# Reshaping a nanobody against an RNA 2',3'-cyclic phosphodiesterase

The target, an RNA 2',3'-cyclic phosphodiesterase from Alicyclobacillus: MHEAQRGEVQRGEGRRLFFGIALPDTLKQSLGRMQQALQRSGVAAGNWSDPSLFHITVLFLGQRPEEERERLVEAGARAASLASPFELTLGTLGVFERNRILWMGLAENDGMASLRQLHAAVQRAVGALELRDWQLDTRRYQPHLTLARKLDVRTFQALDVPSDIEDAGRGGVRMFPVEQLCLFESTRMAGKLTYPVVKAFPLG

The starting nanobody: QVQLQESGGGLVQAGGSLRLSCAASGNTILVLYMGWYRQAPGKEREFVAGIFVDLPDYADSVKGRFTISRDNAKNTVYLQMNSLKPEDTAVYYCAAQNLRRESLYWGQGTQVTVSS

In silico complex, binder last:
Amino acid sequence: MHEAQRGEVQRGEGRRLFFGIALPDTLKQSLGRMQQALQRSGVAAGNWSDPSLFHITVLFLGQRPEEERERLVEAGARAASLASPFELTLGTLGVFERNRILWMGLAENDGMASLRQLHAAVQRAVGALELRDWQLDTRRYQPHLTLARKLDVRTFQALDVPSDIEDAGRGGVRMFPVEQLCLFESTRMAGKLTYPVVKAFPLG
Amino acid sequence: QVQLQESGGGLVQAGGSLRLSCAASGNTILVLYMGWYRQAPGKEREFVAGIFVDLPDYADSVKGRFTISRDNAKNTVYLQMNSLKPEDTAVYYCAAQNLRRESLYWGQGTQVTVSS
Repeated sequence: MHEAQRGEVQRGEGRRLFFGIALPDTLKQSLGRMQQALQRSGVAAGNWSDPSLFHITVLFLGQRPEEERERLVEAGARAASLASPFELTLGTLGVFERNRILWMGLAENDGMASLRQLHAAVQRAVGALELRDWQLDTRRYQPHLTLARKLDVRTFQALDVPSDIEDAGRGGVRMFPVEQLCLFESTRMAGKLTYPVVKAFPLG
Repeated sequence: QVQLQESGGGLVQAGGSLRLSCAASGNTILVLYMGWYRQAPGKEREFVAGIFVDLPDYADSVKGRFTISRDNAKNTVYLQMNSLKPEDTAVYYCAAQNLRRESLYWGQGTQVTVSS
């Protein structure tokens, strides 16, 4: 996912926003221990994500003027009202090689279909606002949880794992509930990146 | 390849306890998920408990009675089964998932029989 801004926006006049899904704190902690296990196994990256910041992005908004805030909140509420709570299941690790991003994926199941529907609902609701200087990202939505940036891709690929024929039934992967959509702000507080929740929208 | 070996099954009276073990061997570096499933005669295999890194999860039918744990130094997962009921009678299978691939590795299974 590319977070590029286009055009000139004064940095002090807007907030960097995105719609996303929060994770339970216990799952964030376990994903943090997974990062440590990968590092101990030789995977190198320039920036391992802080576990407290783990999330799944639904729609990047970029830097948005404060006057759009109430309209974005209303769009989030409308999109969330069109969805029912669902569950997501952690999938497999992957890499965006050109971006050098290591990520945890999600299983291709009913929960993923629900997430894609939520993404589309959010896109439509935001698109209907006709925001100034905002362009719809036309790239395929690839939901994921970023674990690291500036990945040394070869160190991840050096973890050789034998190929297996896919088995019937893939139970037992970690599931977690999605009961709300969040509007997050991306900001620095005392020099540290944080993602405070601007508004949470119950699904349904 | 990952090979899984279960142990600890047997015959026990209702209300009793058993502890299952599953040792993983082979290429275990990316095996961050392990779990237990069971299959009673004439029924489909069902999820019992799993552990992602250090985060356990349980089927509703066993919550409060079963505990899953993992010893990373031994590459071994355990299922402590307390307050056993005849309905828990099944072959119990250990499973593991390599997080780069969606395939599960399965053990051969261990029989648990709970007599009334």

The site combines a helix carrying the target's Ser30, Arg33 and Met34, strands carrying Leu93, Val173 and Arg174, and a stretch from Phe156 to Asp167. The nanobody meets it with its three binding loops, CDR1, CDR2 and CDR3. Numbering runs sequentially along each chain, without an antibody scheme.

Every structure here is predicted, and every verdict on binding is computed from those structures rather than measured. Each variant makes substitutions in the current lead, initially the starting nanobody, and is compared with it.

## What does alanine in place of Ile29 do?

The variant ranks about level, and the lead stays. This CDR1 isoleucine only grazes the target's Ser41 and Leu159, and alanine still brushes Ser41. With so little contact, the larger side chain seems dispensable.

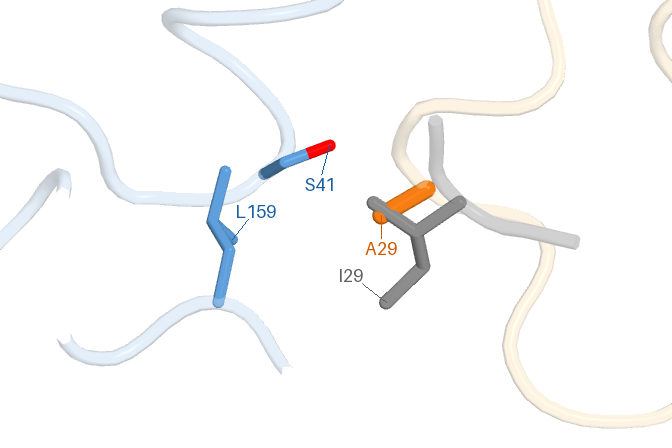
Alanine (orange) replaces Ile29 (gray) near the target's Ser41 and Leu159 (blue). Here and below, any dashes link polar atoms that lie close in one sampled model; some don't hold up in repeat predictions, and the text doesn't count them.

## How does leucine in place of Asp54 fare?

It scores far below the lead, with no reliable pose. In CDR2, Asp54 hydrogen-bonds to the target's Ser30 and forms a salt bridge with Arg33. Leucine is similar in size but can do neither, which probably explains the drop.

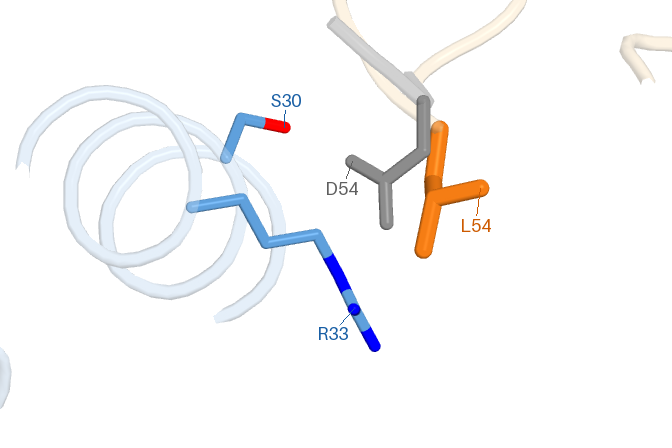
Leucine replaces Asp54 beside the target's Ser30 and Arg33.

## What about prolines in place of Leu30 and Leu55, with lysine in place of Arg100?

This variant ranks far lower and cannot be docked convincingly. The original residues, one per loop, rest on the target's Leu159, on Thr26, Leu27 and Arg174, and on Phe156, respectively. Proline restricts the backbone and may distort a loop, but no substitution can be blamed individually.

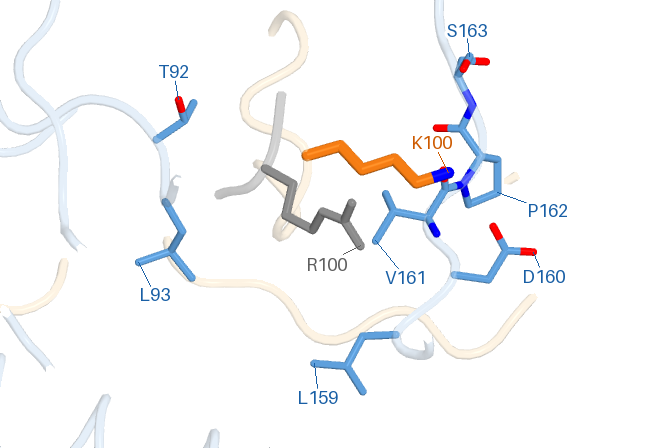
Lysine replaces Arg100, overlaid on the earlier pose near the target's Leu159, Asp160 and Val161.

## What comes of phenylalanine in place of Asn27, methionine in place of Phe52 and proline in place of Arg100?

Predicted binding is far weaker, and the pose is uncertain. Asn27 in CDR1 hardly reaches the target, whereas Phe52 in CDR2 nestles among the target's Leu31, Met34, Leu90 and Met104. Losing that ring is a plausible cause, though the proline could also matter.

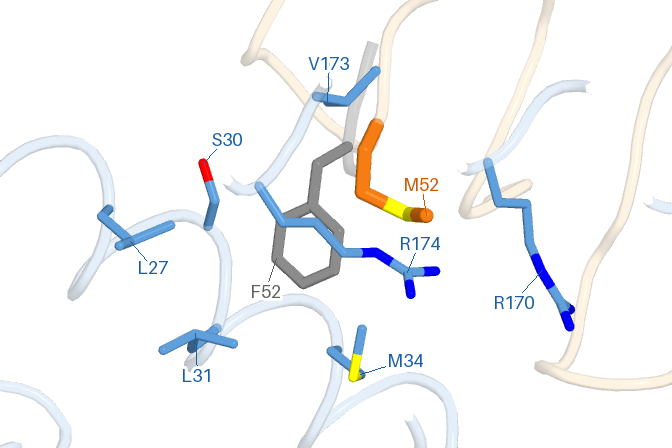
Methionine replaces Phe52 near the target's Leu31, Met34 and Arg174.

## How about phenylalanine in place of Leu32, with threonines in place of Ser103 and Leu104?

The modelled interface improves greatly, and this becomes the current lead. In CDR1, Leu32 lies against the target's Met34, while phenylalanine also reaches Ala37 and Leu38. Both CDR3 threonines only skim the target's Asp167, and position 104 gives up its packing on Arg170. Fuller coverage of the hydrophobic helix face is a likely explanation, although the ring is not tested alone.

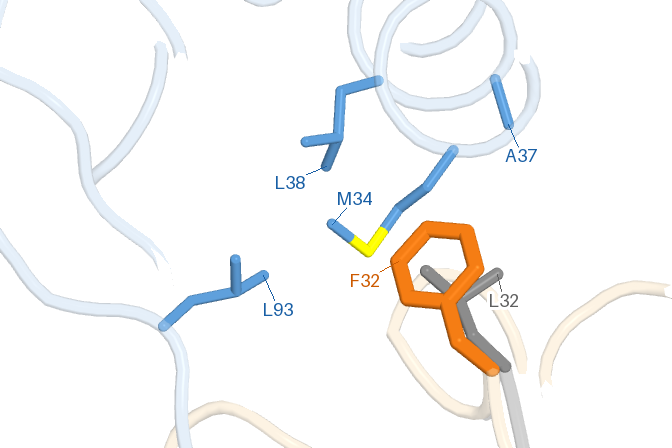
Phenylalanine replaces Leu32 beside the target's Met34, Ala37 and Leu38.

## What happens with valine in place of Leu55?

The variant ranks far lower, without a dependable pose. Leu55 in CDR2 spans the target's Thr26, Leu27 and Arg174. Valine is also hydrophobic, but it is shorter and branches nearer the backbone, so it may not bridge that gap.

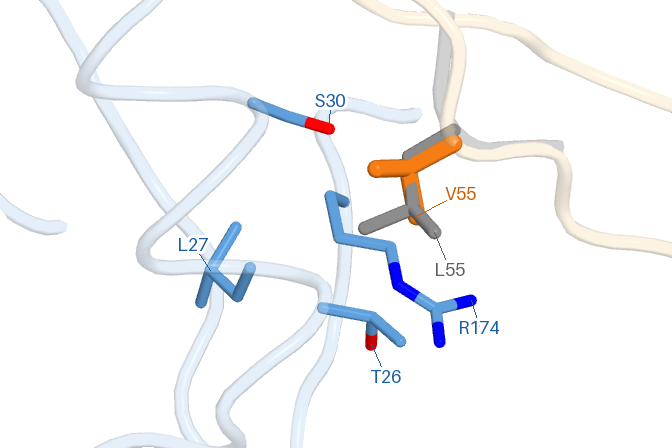
Valine replaces Leu55, overlaid on the earlier pose by the target's Thr26, Leu27 and Arg174.

## What does leucine in place of Phe52 do?

It is expected to be a far weaker binder, and no trustworthy pose emerges. Phe52 fills a largely hydrophobic pocket between the target's helix and strands. This isolated substitution suggests that a greasy side chain is not enough without the ring's size and flat shape.

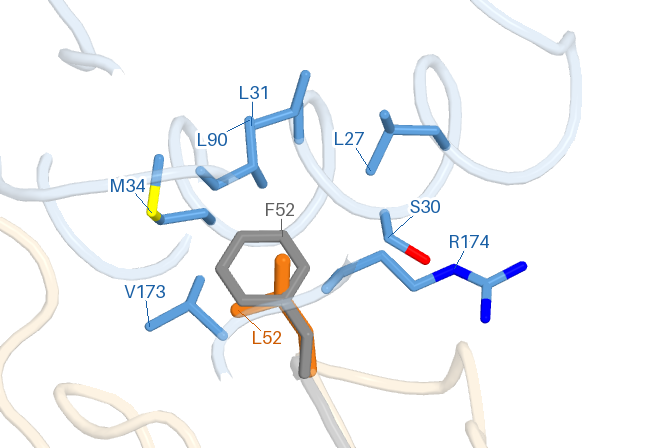
Leucine replaces Phe52, overlaid on the earlier pose among the target's Leu31, Met34 and Leu90.

## How does phenylalanine in place of Leu99 fare?

It scores above the current lead and takes over. Leu99 in CDR3 packs against the target's Leu93, and their backbones share a hydrogen bond. Phenylalanine keeps both interactions and adds the target's Gly91, Met104 and Val173, apparently filling spare room along the strands.

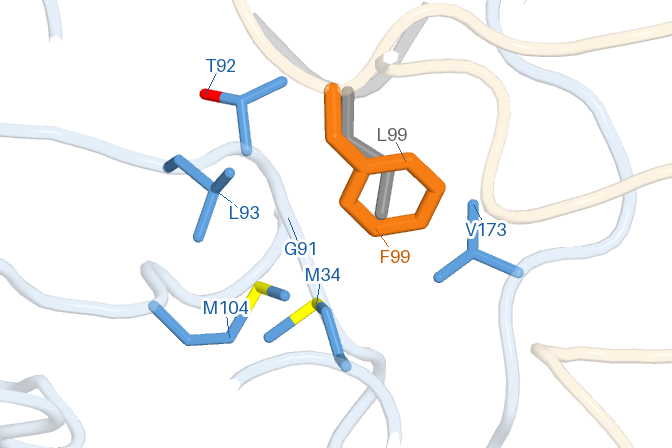
Phenylalanine replaces Leu99 near the target's Gly91, Leu93, Met104 and Val173.

## What about glycine in place of Glu102?

The modelled interface deteriorates sharply. Glu102 in CDR3 leans on the target's Thr92, while glycine merely brushes Ser163. The pose shifts, and the nanobody's Tyr33 loses its hold on the target's Gly172 and Val173. Added flexibility may unsettle this version of the loop.

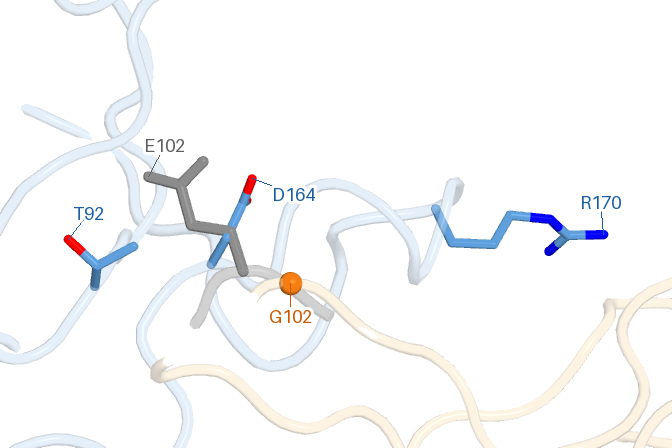
Glycine replaces Glu102 near the target's Thr92, Asp164 and Arg170.

## What comes of alanine in place of Ile29, leucine in place of Phe99 and glycine in place of Glu102?

The combination ranks higher and becomes the current lead. Ala29 keeps isoleucine's contact with the target's Leu159. The restored Leu99 holds the backbone bond and touches the target's Leu93, Met104 and Val173, while Gly102 makes little contact. The nanobody's Phe52 gains the target's Val173 but loses Ser30.

These contacts do not explain the gain. In earlier designs, Ala29 is neutral, Gly102 is harmful and Leu99 trails phenylalanine, so their effects appear to depend on one another.

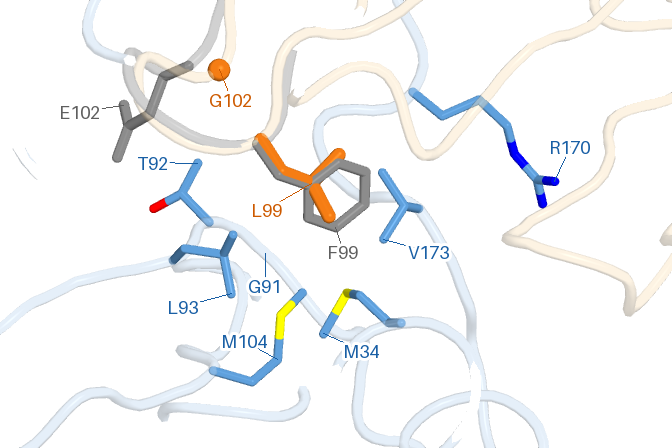
Leucine replaces Phe99 and glycine replaces Glu102 near the target's Thr92, Leu93 and Val173.

## How about leucine in place of Phe32, valine in place of Phe52 and glutamate in place of Asp57?

This variant scores far below the lead and finds no credible pose. Asp57 in CDR2 by now only grazes the target's Arg174. The likelier cost is losing the two rings that flank the target's Met34, though the effects cannot be separated.

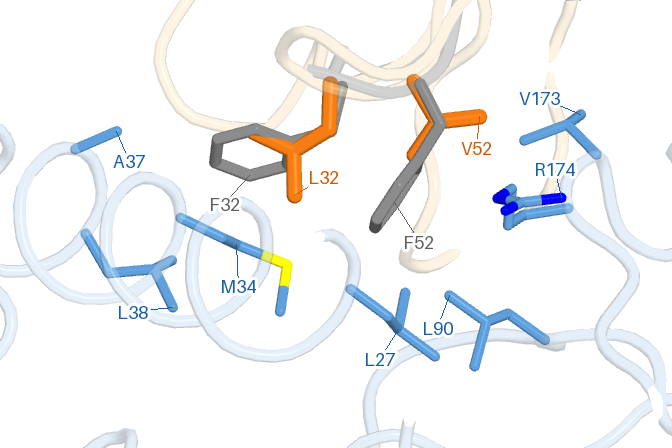
Valine replaces Phe52 and leucine replaces Phe32 around the target's Met34, Leu38 and Leu90.

## What happens with histidine in place of Phe52?

It is predicted to bind far more weakly, with no settled pose. Histidine keeps a flat ring, but a smaller, polar one, probably a poor match for the target's Leu27, Leu31, Met34 and Leu90.

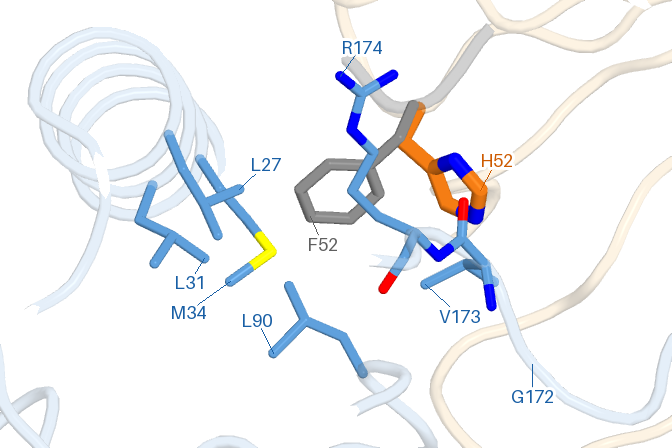
Histidine replaces Phe52, overlaid on the earlier pose among the target's Leu27, Leu31 and Met34.

## What does glycine in place of Leu55 do?

The variant ranks far lower, and its placement is unreliable. Glycine has no side chain to lay against the target's Thr26, Leu27, Ser30 and Arg174. As with valine, the position seems to need leucine's reach.

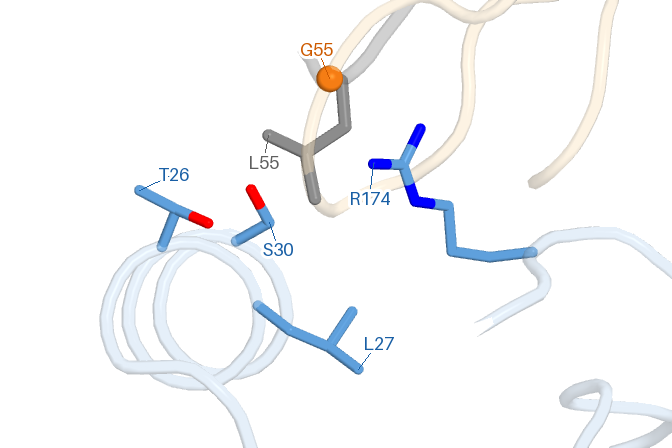
Glycine replaces Leu55, overlaid on the earlier pose by the target's Thr26, Leu27 and Arg174.

## What about tyrosine in place of Leu30, aspartate in place of Phe32 and asparagine in place of Gly102?

Expected binding is far weaker, with no convincing pose. Leu30 rests on the target's Leu159, and Gly102 hardly makes contact. Aspartate would bring a charge to the target's nonpolar Met34, Ala37 and Leu38, making it a suspect, though not an isolated one.

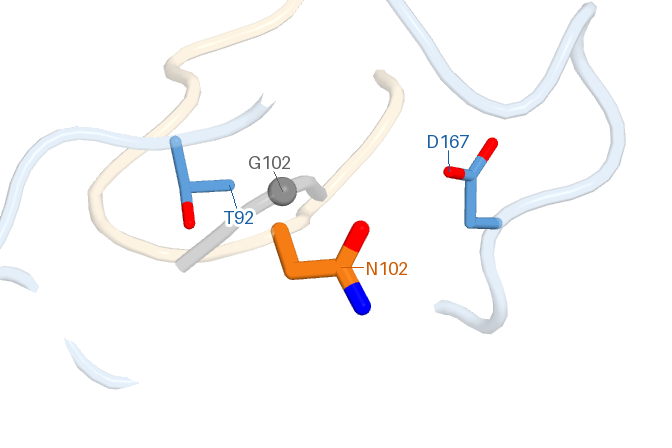
Asparagine replaces Gly102, overlaid on the earlier pose near the target's Thr92 and Asp167.

## What comes of phenylalanine in place of Val53, tryptophan in place of Leu55 and tyrosine in place of Thr104?

The variant scores far below the lead. Each ring gains contacts: Phe53 in CDR2 presses on the target's Ser30, Arg33 and Met34, Trp55 reaches Pro24 and Phe176, and Tyr104 trades a hydrogen bond to Asp167 for a backbone bond to Glu166. However, the pose shifts, and the nanobody's Asn27 and Ala29 lose their packing. The added bulk may push it out of a better fit.

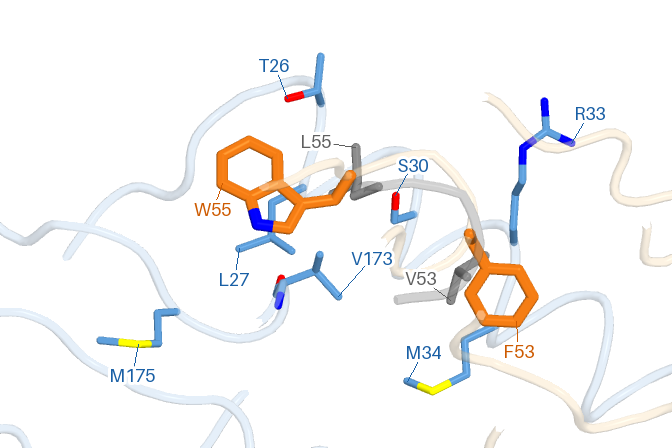
Tryptophan replaces Leu55 and phenylalanine replaces Val53 near the target's Thr26, Ser30 and Arg33.

## How about leucine in place of Arg100, asparagine in place of Arg101 and glutamate in place of Gly102?

The modelled interface deteriorates badly. Both CDR3 arginines engage the target's Asp160, Arg101 through a salt bridge. Leu100 keeps the target's Phe156 and, like Asn101, touches Val161, but neither holds Asp160. Glu102 adds little contact. Turning a positive segment negative beside acidic target residues may be the problem.

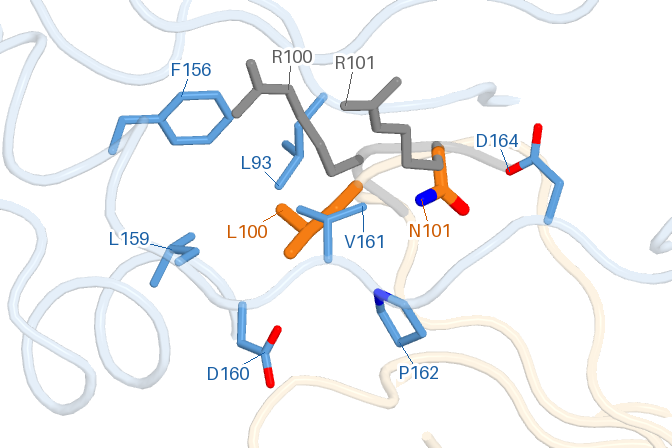
Leucine replaces Arg100 and asparagine replaces Arg101 near the target's Phe156, Asp160 and Val161.

## What happens with isoleucine in place of Phe32, serine in place of Asp54 and glutamine in place of Thr103?

This variant ranks far lower and lacks a reliable pose. It removes the ring on the target's helix, the charge paired with Arg33 and the threonine now resting on Ile165. Any of these could contribute.

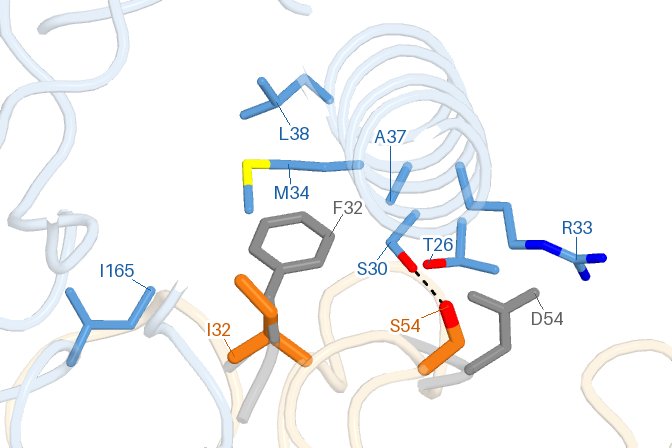
Isoleucine replaces Phe32 and serine replaces Asp54 along the target's Ser30, Arg33 and Leu38.

## How does histidine in place of Asp54 fare?

It is predicted to bind far more weakly. Histidine hydrogen-bonds to the target's Arg33, but the salt bridge and the bond to Ser30 disappear, as does the backbone bond from the nanobody's Pro56 to the target's Arg174. Polarity alone seems unable to replace aspartate's charge.

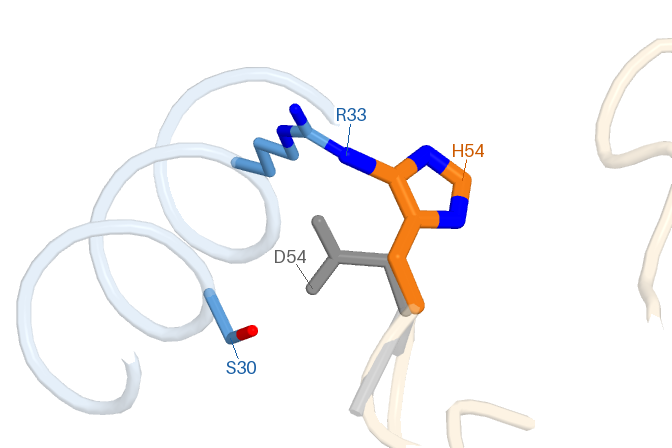
Histidine replaces Asp54 beside the target's Ser30 and Arg33.

## What this target wants from a binder

The best design overall: QVQLQESGGGLVQAGGSLRLSCAASGNTALVFYMGWYRQAPGKEREFVAGIFVDLPDYADSVKGRFTISRDNAKNTVYLQMNSLKPEDTAVYYCAAQNLRRGTTYWGQGTQVTVSS

It carries Ala29, Phe32, Gly102, Thr103 and Thr104, with position 99 back at leucine. It ranks far above the starting nanobody, and its interface is predicted with confidence.

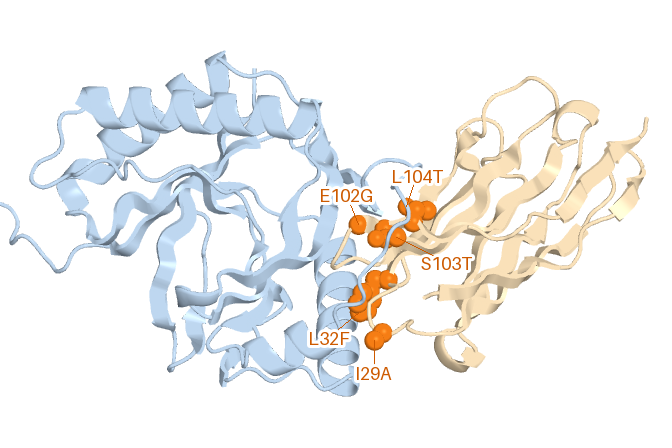
The final complex, with the target pale blue, the nanobody pale orange and the changed side chains as orange spheres.

The predictions favor an intact CDR2: phenylalanine at 52 in the hydrophobic pocket, aspartate at 54 against the target's Ser30 and Arg33, and leucine at 55 between Leu27 and Arg174. With less direct evidence, they favor an aromatic ring at the nanobody's position 32 over the target's Met34, Ala37 and Leu38, and arginines at 100 and 101 near its Asp160. Position 99 suits leucine or phenylalanine, backbone-bonded to the target's Leu93, while glycine at 102 depends on the surrounding sequence.

They argue against smaller or polar residues at 52, shorter ones at 55, losing the negative charge at 54, and adding several bulky rings at once.